Changing a minibinder at its interface with YajD

The binder covered a surface of helices, strands and loops on YajD, a putative HNH nuclease from Bacillus. Lysines and arginines were plentiful there, interspersed with acidic, aromatic and aliphatic side chains.

Target sequence: MENEQLIQLIKEDKLMKFYKSKEWRALRLKAIERAKHECEHCKQEGKVTTRDTLDKRGRKTKMDVNHIKPVKTHPHLALDLDNLEYLCVRCHNIADGKDKMISSSKPKFFSEERW

Starting binder sequence: PDDDEDIDLFFAMLDIYPELRELFMEAKKKSGNDDEIYDLIERVIEVLKKNDYDPEKAIEAVKKFIKKYD

This is the structural model for those sequences.
Amino acid sequence: MENEQLIQLIKEDKLMKFYKSKEWRALRLKAIERAKHECEHCKQEGKVTTRDTLDKRGRKTKMDVNHIKPVKTHPHLALDLDNLEYLCVRCHNIADGKDKMISSSKPKFFSEERW
Amino acid sequence: PDDDEDIDLFFAMLDIYPELRELFMEAKKKSGNDDEIYDLIERVIEVLKKNDYDPEKAIEAVKKFIKKYD
């Protein structure tokens, strides 16, 4: 899919065609497999978070494949595996600039080899 | 398993529609509760699926959520 074709889809509110395309679905699965089904930001902090991890309310964790550079501003990267990351929804919300949680306490994300 | 594609689409909509992103950021600020934001995401996805992914319907749903904190 060429950049001008994707730009035209965005202008026509036909973005669903991109997200339902074979190209996107195949690449999305590659990003999940590359991450070994774990949230990549949680992994950077020494945590394992998967779709089977329970949140504070006992719900299974929702996960998504994030475009690091947005499709709208970087349509040429929309199908670039290096522009994708697999995240839990909580980490995705933090990445969107929920900085006040950071200022309330110091990070405690050092991994321990001890259990 | 198909839930992951729905979550992808929600965040993709934020990247494409700046008004929706701004409203969602406002919702996060006013709520301050990750569980409520998780519930909002699921509600917006439900609205999108029922309305052929019309971004105006998602905007409307987030505005309703914000109004609860007025």

The 70-residue binder laid its first helix against target Tyr19, Arg28 and Asp64, its second near target Asn93 and Asp96, and its third beside target Arg57 and Arg59. All structures and binding outcomes described here were computed, not measured. Each candidate was built from the current lead, and its mutations were kept only if it became the new lead.

The first candidate carried E46R, at a third-helix glutamate with no stable target contact. The thing to know about E46R is that it left the predicted interaction essentially alone. The arginine found no steady partner either, which probably explains why the charge reversal was tolerated.

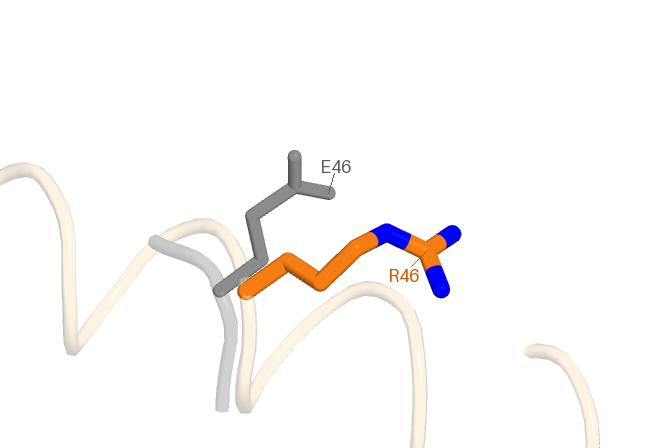
E46R, with the old side chain gray and the new one orange; target residues, blue in other close-ups, are too distant to appear. Each close-up shows one of several predicted models, with close polar atoms joined by dashes; the text goes by what most predictions agree on, which may be fewer bonds.

I7V and A12G shortened two first-helix residues: Ile7 had rested on target Lys62 and Asp64, and Ala12 on target Tyr19. Introduced into the binder, the pair gave a greatly improved predicted affinity, and this candidate became the lead. Val7 kept the same partners, Gly12 grazed target Leu15 and Tyr19, binder Asp6 gained a salt bridge to target Lys20, and binder Asp8 a hydrogen bond to target Trp24. Smaller side chains may have let the helix settle closer, though neither mutation was tested alone.

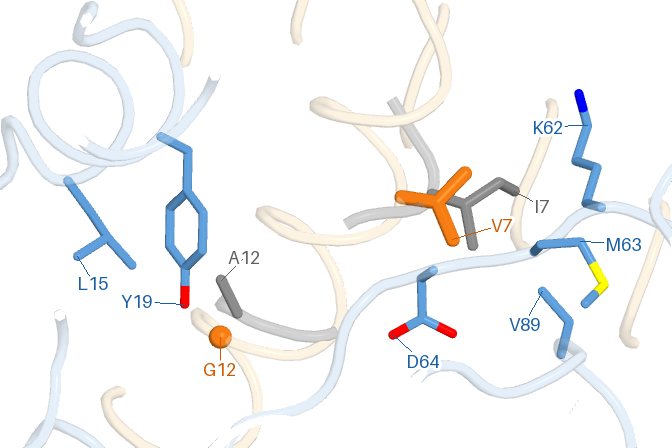
I7V and A12G near target Leu15, Tyr19, Lys62 and Asp64.

Next came D4E, D34E and Y38N. Binder Asp4 had paired with target Arg51, Asp34 had brushed target Arg90, and Tyr38 had lain against target Arg59 and Lys62 while hydrogen-bonding to the target backbone. There was reason to expect weaker binding from this combination. Glu4 added target Arg28, Met63 and Tyr86 as partners and Glu34 paired with target Arg90, but Asn38 exchanged the tyrosine's contacts for a hydrogen bond to target Asn93. That exchange may have outweighed the gains.

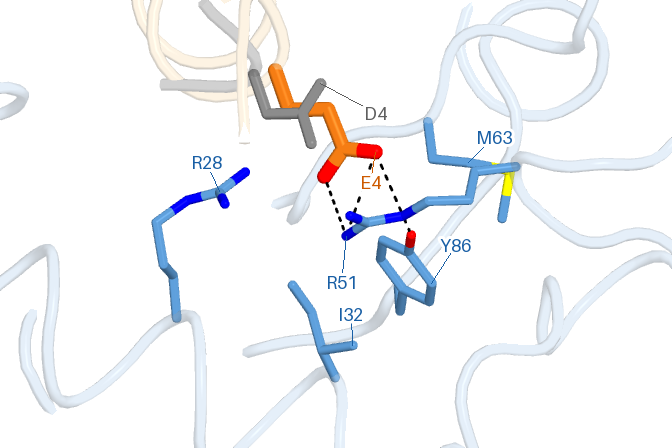
D4E near target Arg28, Arg51, Met63 and Tyr86.

K28Q replaced a second-helix lysine that had hydrogen-bonded to the backbone of target Asn93. Against the target, this variant performed better in prediction than the current lead and replaced it. Gln28 only skimmed that asparagine, while binder Asp35 gained a salt bridge to target Arg57. Removing a positive charge plausibly suited so basic a surface.

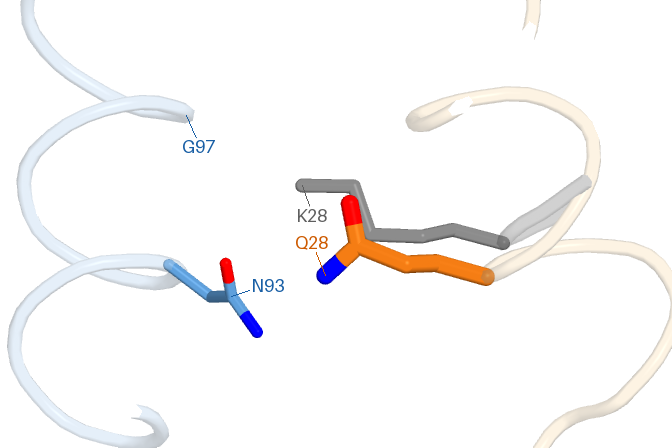
K28Q beside target Asn93 and Gly97.

F11Y and D15H altered the first helix, where Phe11 had touched target Asp64, Val89, His92 and Asn93, and Asp15 had met target Pro70 and Lys100, close to the like-charged Asp96. With both mutations, the complex was predicted to form about as readily. Tyr11 hydrogen-bonded to target Asn93 and His15 to target Asp96, but binder Arg21 lost its salt bridge to that aspartate, so gains and losses may have cancelled.

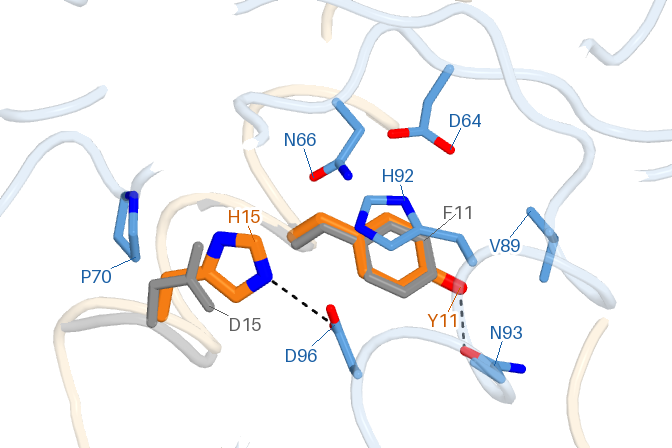
F11Y and D15H near target Pro70, His92, Asn93 and Asp96.

D15E and D34E lengthened two binder aspartates, which had formed salt bridges with target Lys100 and Arg90, respectively. As for this pair, the binder ended up binding far worse in the model. Glu34 kept its bridge, Glu15 retained only target Pro70, and binder Ile16 lost its backbone hydrogen bond to target Lys72. Since the histidine candidate had also lacked the Lys100 bridge, disturbance around Ile16 seemed the likelier cause.

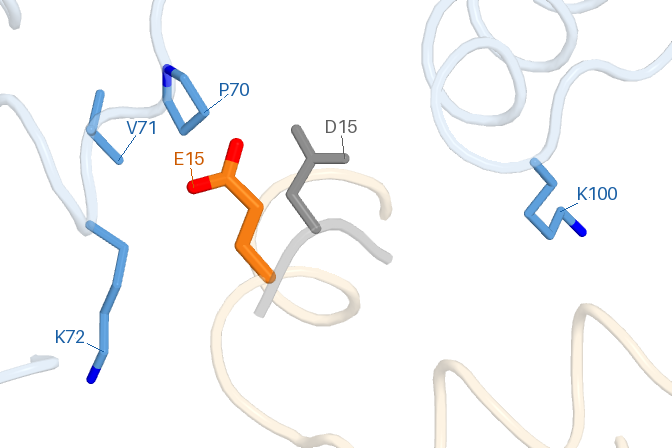
D15E near target Pro70, Lys72 and Lys100.

L9M, F11L and F24K changed three hydrophobic binder residues. Leu9 had nestled against target Leu15, Met16 and Tyr19, Phe11 had spanned target Asp64, Val89, His92 and Asn93, and Phe24 had just reached the last of these. The thing to know about this set is that it greatly weakened the predicted interaction. Lys24 gained a salt bridge to target Asp96, but Met9 lost target Leu15 and Tyr19, and Leu11 lost target Val89 and Asn93. New polar contacts apparently could not repay the lost packing.

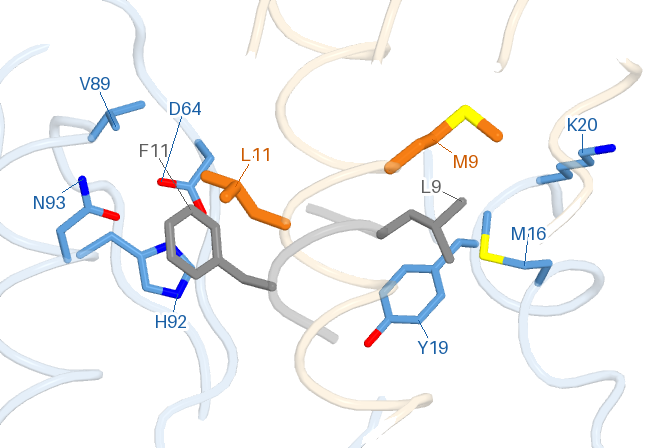
F11L and L9M near target Met16, Tyr19, Val89 and His92.

E22S, D35E and Y38D came together. Binder Glu22 had grazed target Lys106, Asp35 had bridged target Arg57 and Arg59, and Tyr38 had leaned on target Val89. Introduced into the binder, they severely compromised the predicted affinity. The candidate could not be placed reliably on the target, leaving no new contacts to interpret.

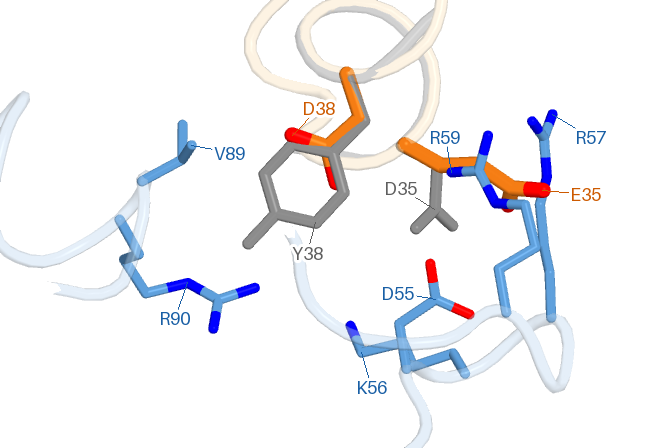
Y38D and D35E, laid onto the earlier design's pose, near target Asp55, Arg57, Arg59 and Val89.

D4E, D35Y and A61V involved three binder helices. Asp4 had lightly touched target Arg28, Asp35 had held target Arg57 and Arg59, and Ala61 had lacked a steady partner. There was reason to expect that they made binding much weaker. No trustworthy bound arrangement emerged. Tyrosine cannot make the aspartate's salt bridges, which offered a plausible but unconfirmed explanation.

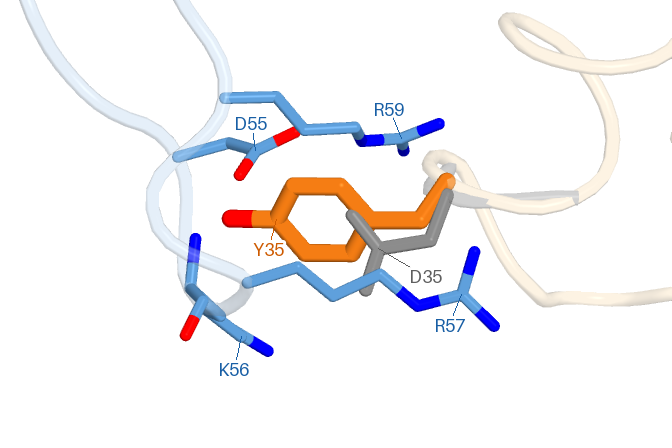
D35Y, laid onto the earlier design's pose, near target Asp55, Arg57 and Arg59.

Another candidate combined P1Q, D4E and F11Y. Binder Pro1 had no lasting contact in the lead, Asp4 grazed target Arg28, and Phe11 lay across target Asp64, Val89, His92 and Asn93. Against the target, the variant was predicted to outperform the current lead, and it took over. Gln1 stayed free, Glu4 formed salt bridges with target Arg28 and Arg51, and Tyr11 kept most of the ring's packing while hydrogen-bonding to target Asn93. These polar additions could have helped, but this candidate did not separate the mutations' effects.

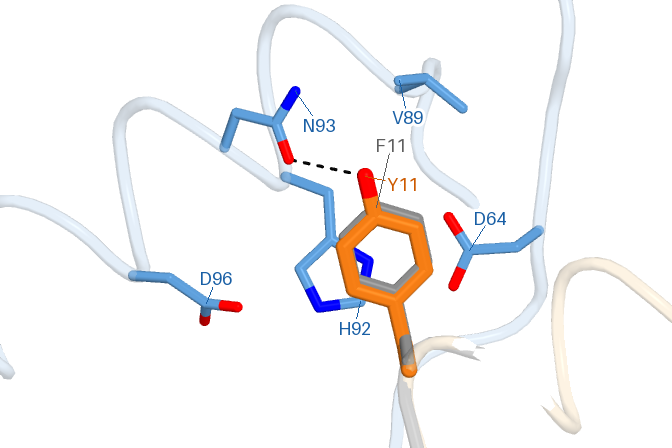
F11Y among target Asp64, Val89, His92 and Asn93.

E4D shortened the binder glutamate that had bridged target Arg28 and Arg51. After this reversal, the complex was expected to form about as readily, and the lead kept Glu4. Asp4 retained the salt bridge to target Arg51 and a backbone hydrogen bond to target Arg28. The acid's length therefore seemed to explain little of the preceding gain.

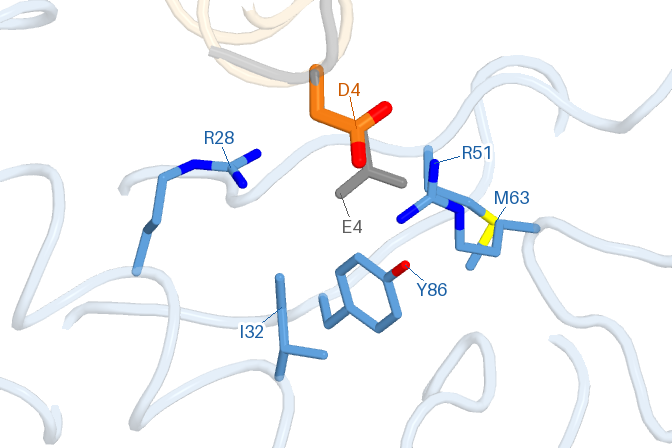
E4D near target Arg28, Arg51 and Tyr86.

D3Y, M25R and K63R followed. Of the original binder residues, only second-helix Met25 had a steady partner, target Lys100. As for this trio, the binder ended up with far worse predicted binding. Tyr3 reached target Lys62, Arg25 still lay against target Lys100, and Arg63 stayed clear. The contacts did not explain the drop, although losing an acid and placing a positive charge beside a lysine may have been electrostatically costly.

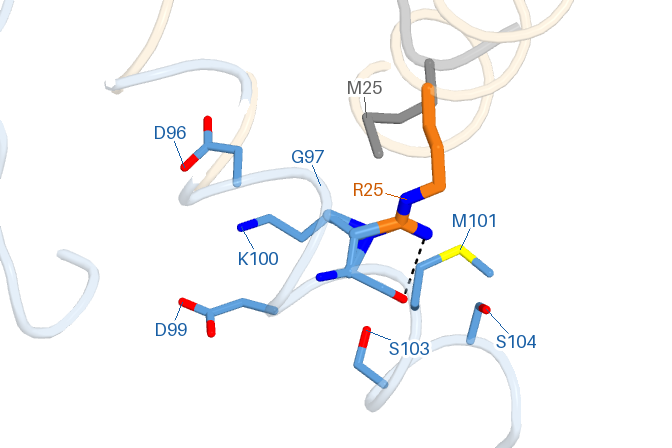
M25R near target Asp96, Gly97 and Lys100.

Y38D, on its own, replaced the third-helix ring that had rested on target Val89. The thing to know about Y38D is that it sharply weakened the modelled interaction. Asp38 sat near target Asp55, and binder Tyr11 also lost touch with target Val89. Charge repulsion and reduced packing were the likely costs.

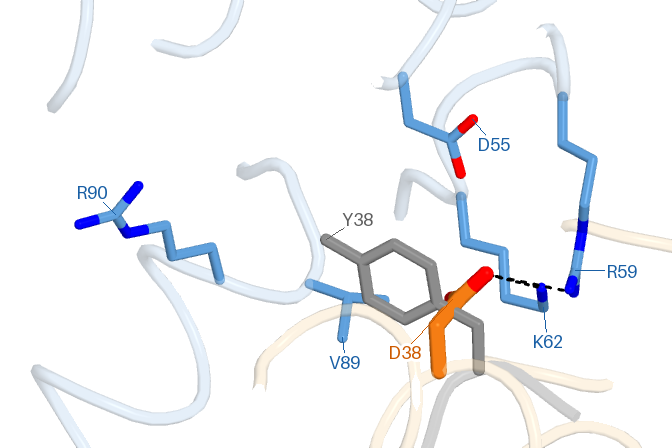
Y38D near target Asp55, Arg59 and Val89.

D34E and Y38N changed the binder's partners for target Arg90 and Val89, respectively. Introduced into this lead, they roughly conserved the predicted affinity. Glu34 touched target Arg90 without a salt bridge, and Asn38 skimmed target Asp55, Lys62 and Val89. A neutral amide presumably avoided the aspartate's repulsion. The pair had fared worse earlier alongside D4E, perhaps because Tyr38 then had hydrogen bonds to lose.

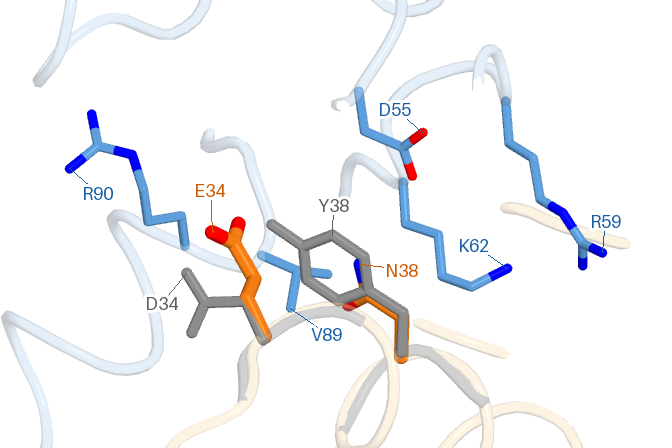
Y38N and D34E near target Asp55, Lys62, Val89 and Arg90.

L9M, N33W and Y53V altered the binder's first helix and two loops. Leu9 had contacted target Leu15, Met16 and Tyr19, Asn33 had brushed target Arg57, and Tyr53 had covered target Met16. There was reason to expect much weaker binding. Met9 lost target Leu15, Trp33 scarcely reached target Ile94, and the smaller Val53 remained on target Met16. A poorer fit around that methionine was possible, though no single mutation could be blamed from this candidate.

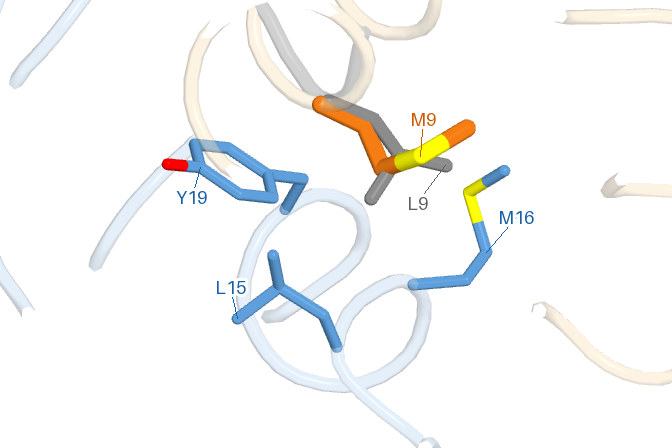
L9M beside target Leu15, Met16 and Tyr19.

E4Y and Q28R replaced the binder glutamate between target Arg28 and Arg51 and the glutamine against target Asn93. This variant performed far worse in prediction than the current lead. Tyr4 touched both arginines without salt bridges, while the binder's new arginine hydrogen-bonded to the backbone of target Asn93. Both mutations made the binder less negative, which probably suited this surface poorly.

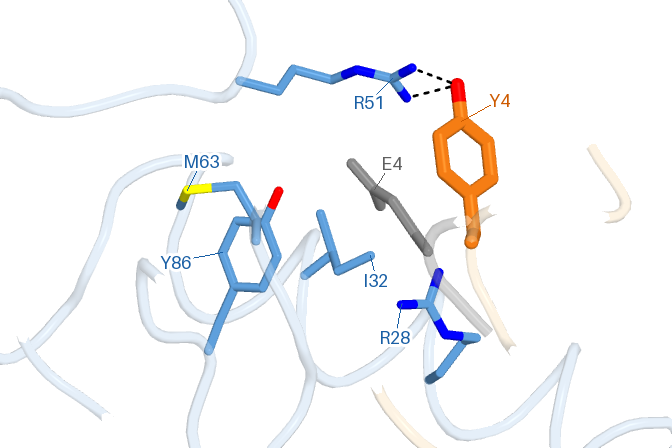
E4Y near target Arg28, Arg51 and Tyr86.

Y38A cut the binder side chain on target Val89 down to a methyl group. With this mutation, the complex was predicted to form far less readily. No reliable placement was found, so contacts offered no explanation. Given that asparagine had been tolerated, alanine may simply have been too small to maintain even light contact.

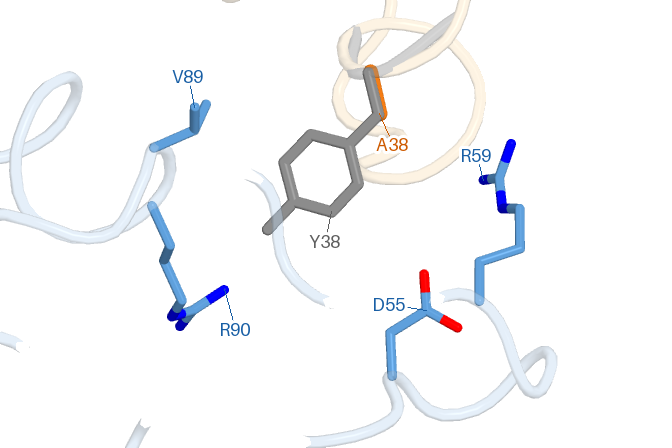
Y38A, laid onto the earlier design's pose, near target Asp55, Arg59 and Val89.

L9M alone exchanged the binder leucine lying against target Leu15, Met16 and Tyr19. As for this mutation, the binder ended up binding far worse in the model. Met9 kept all those partners, so its contacts did not account for the result, although binder Ile16 lost target Ile10. Branched leucine may fit this patch better than flexible methionine, consistent with both earlier candidates that contained L9M.

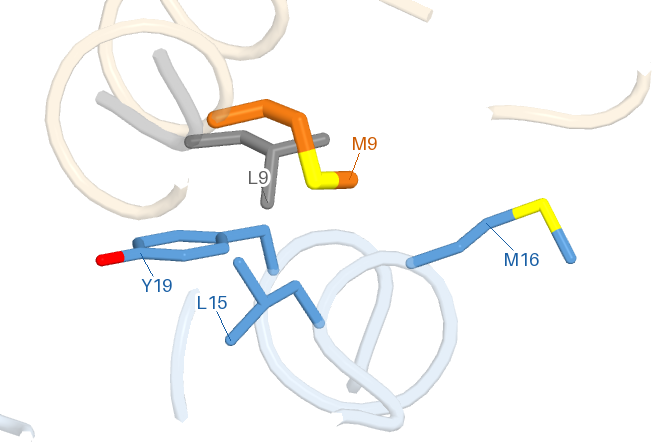
L9M with target Leu15, Met16 and Tyr19.

The best design overall carried P1Q, D4E, I7V, F11Y, A12G and K28Q. It was predicted to bind far better than the starting binder, with a confidently modelled interface.

Final binder sequence: QDDEEDVDLFYGMLDIYPELRELFMEAQKKSGNDDEIYDLIERVIEVLKKNDYDPEKAIEAVKKFIKKYD

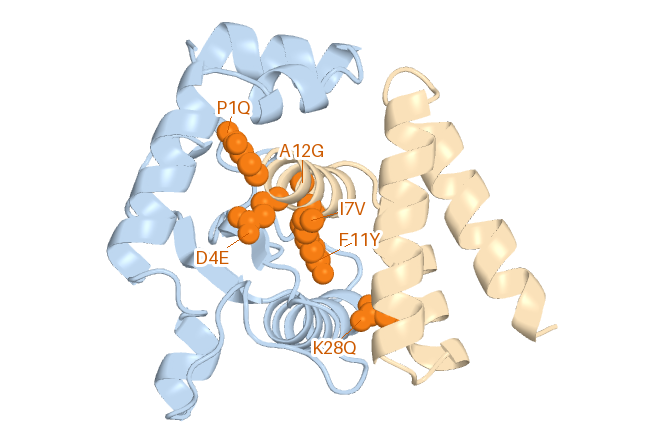
The whole final complex, with the target pale blue, the binder pale orange and side chains that differ from the start as orange spheres.

The predictions favored a binder whose first helix carried much of the interface. That meant leucine at position 9 against target Leu15, Met16 and Tyr19, an aromatic ring at 11 by target Val89 and His92, and the small pair Val7 and Gly12. Binder Asp8, reaching target Trp24 and Arg28, and Ile16, reaching target Ile10 and Lys72, also featured prominently but were never varied.

Around this helix, the favored designs placed acids opposite target arginines: either aspartate or glutamate at binder position 4, and aspartate at 35, although replacements at 35 were tried only in combinations. Neutral glutamine was preferred to lysine at binder position 28. Tyrosine served at 38, with asparagine tolerated in one setting. The clearest changes to avoid were methionine at 9 and either alanine or aspartate at 38, where target Asp55 interrupted an otherwise basic region. On the weaker evidence of combined mutations, the predictions also disfavored leucine at 11, glutamate at 15, tyrosine at 4 and positive charge at 24, 25 or 28.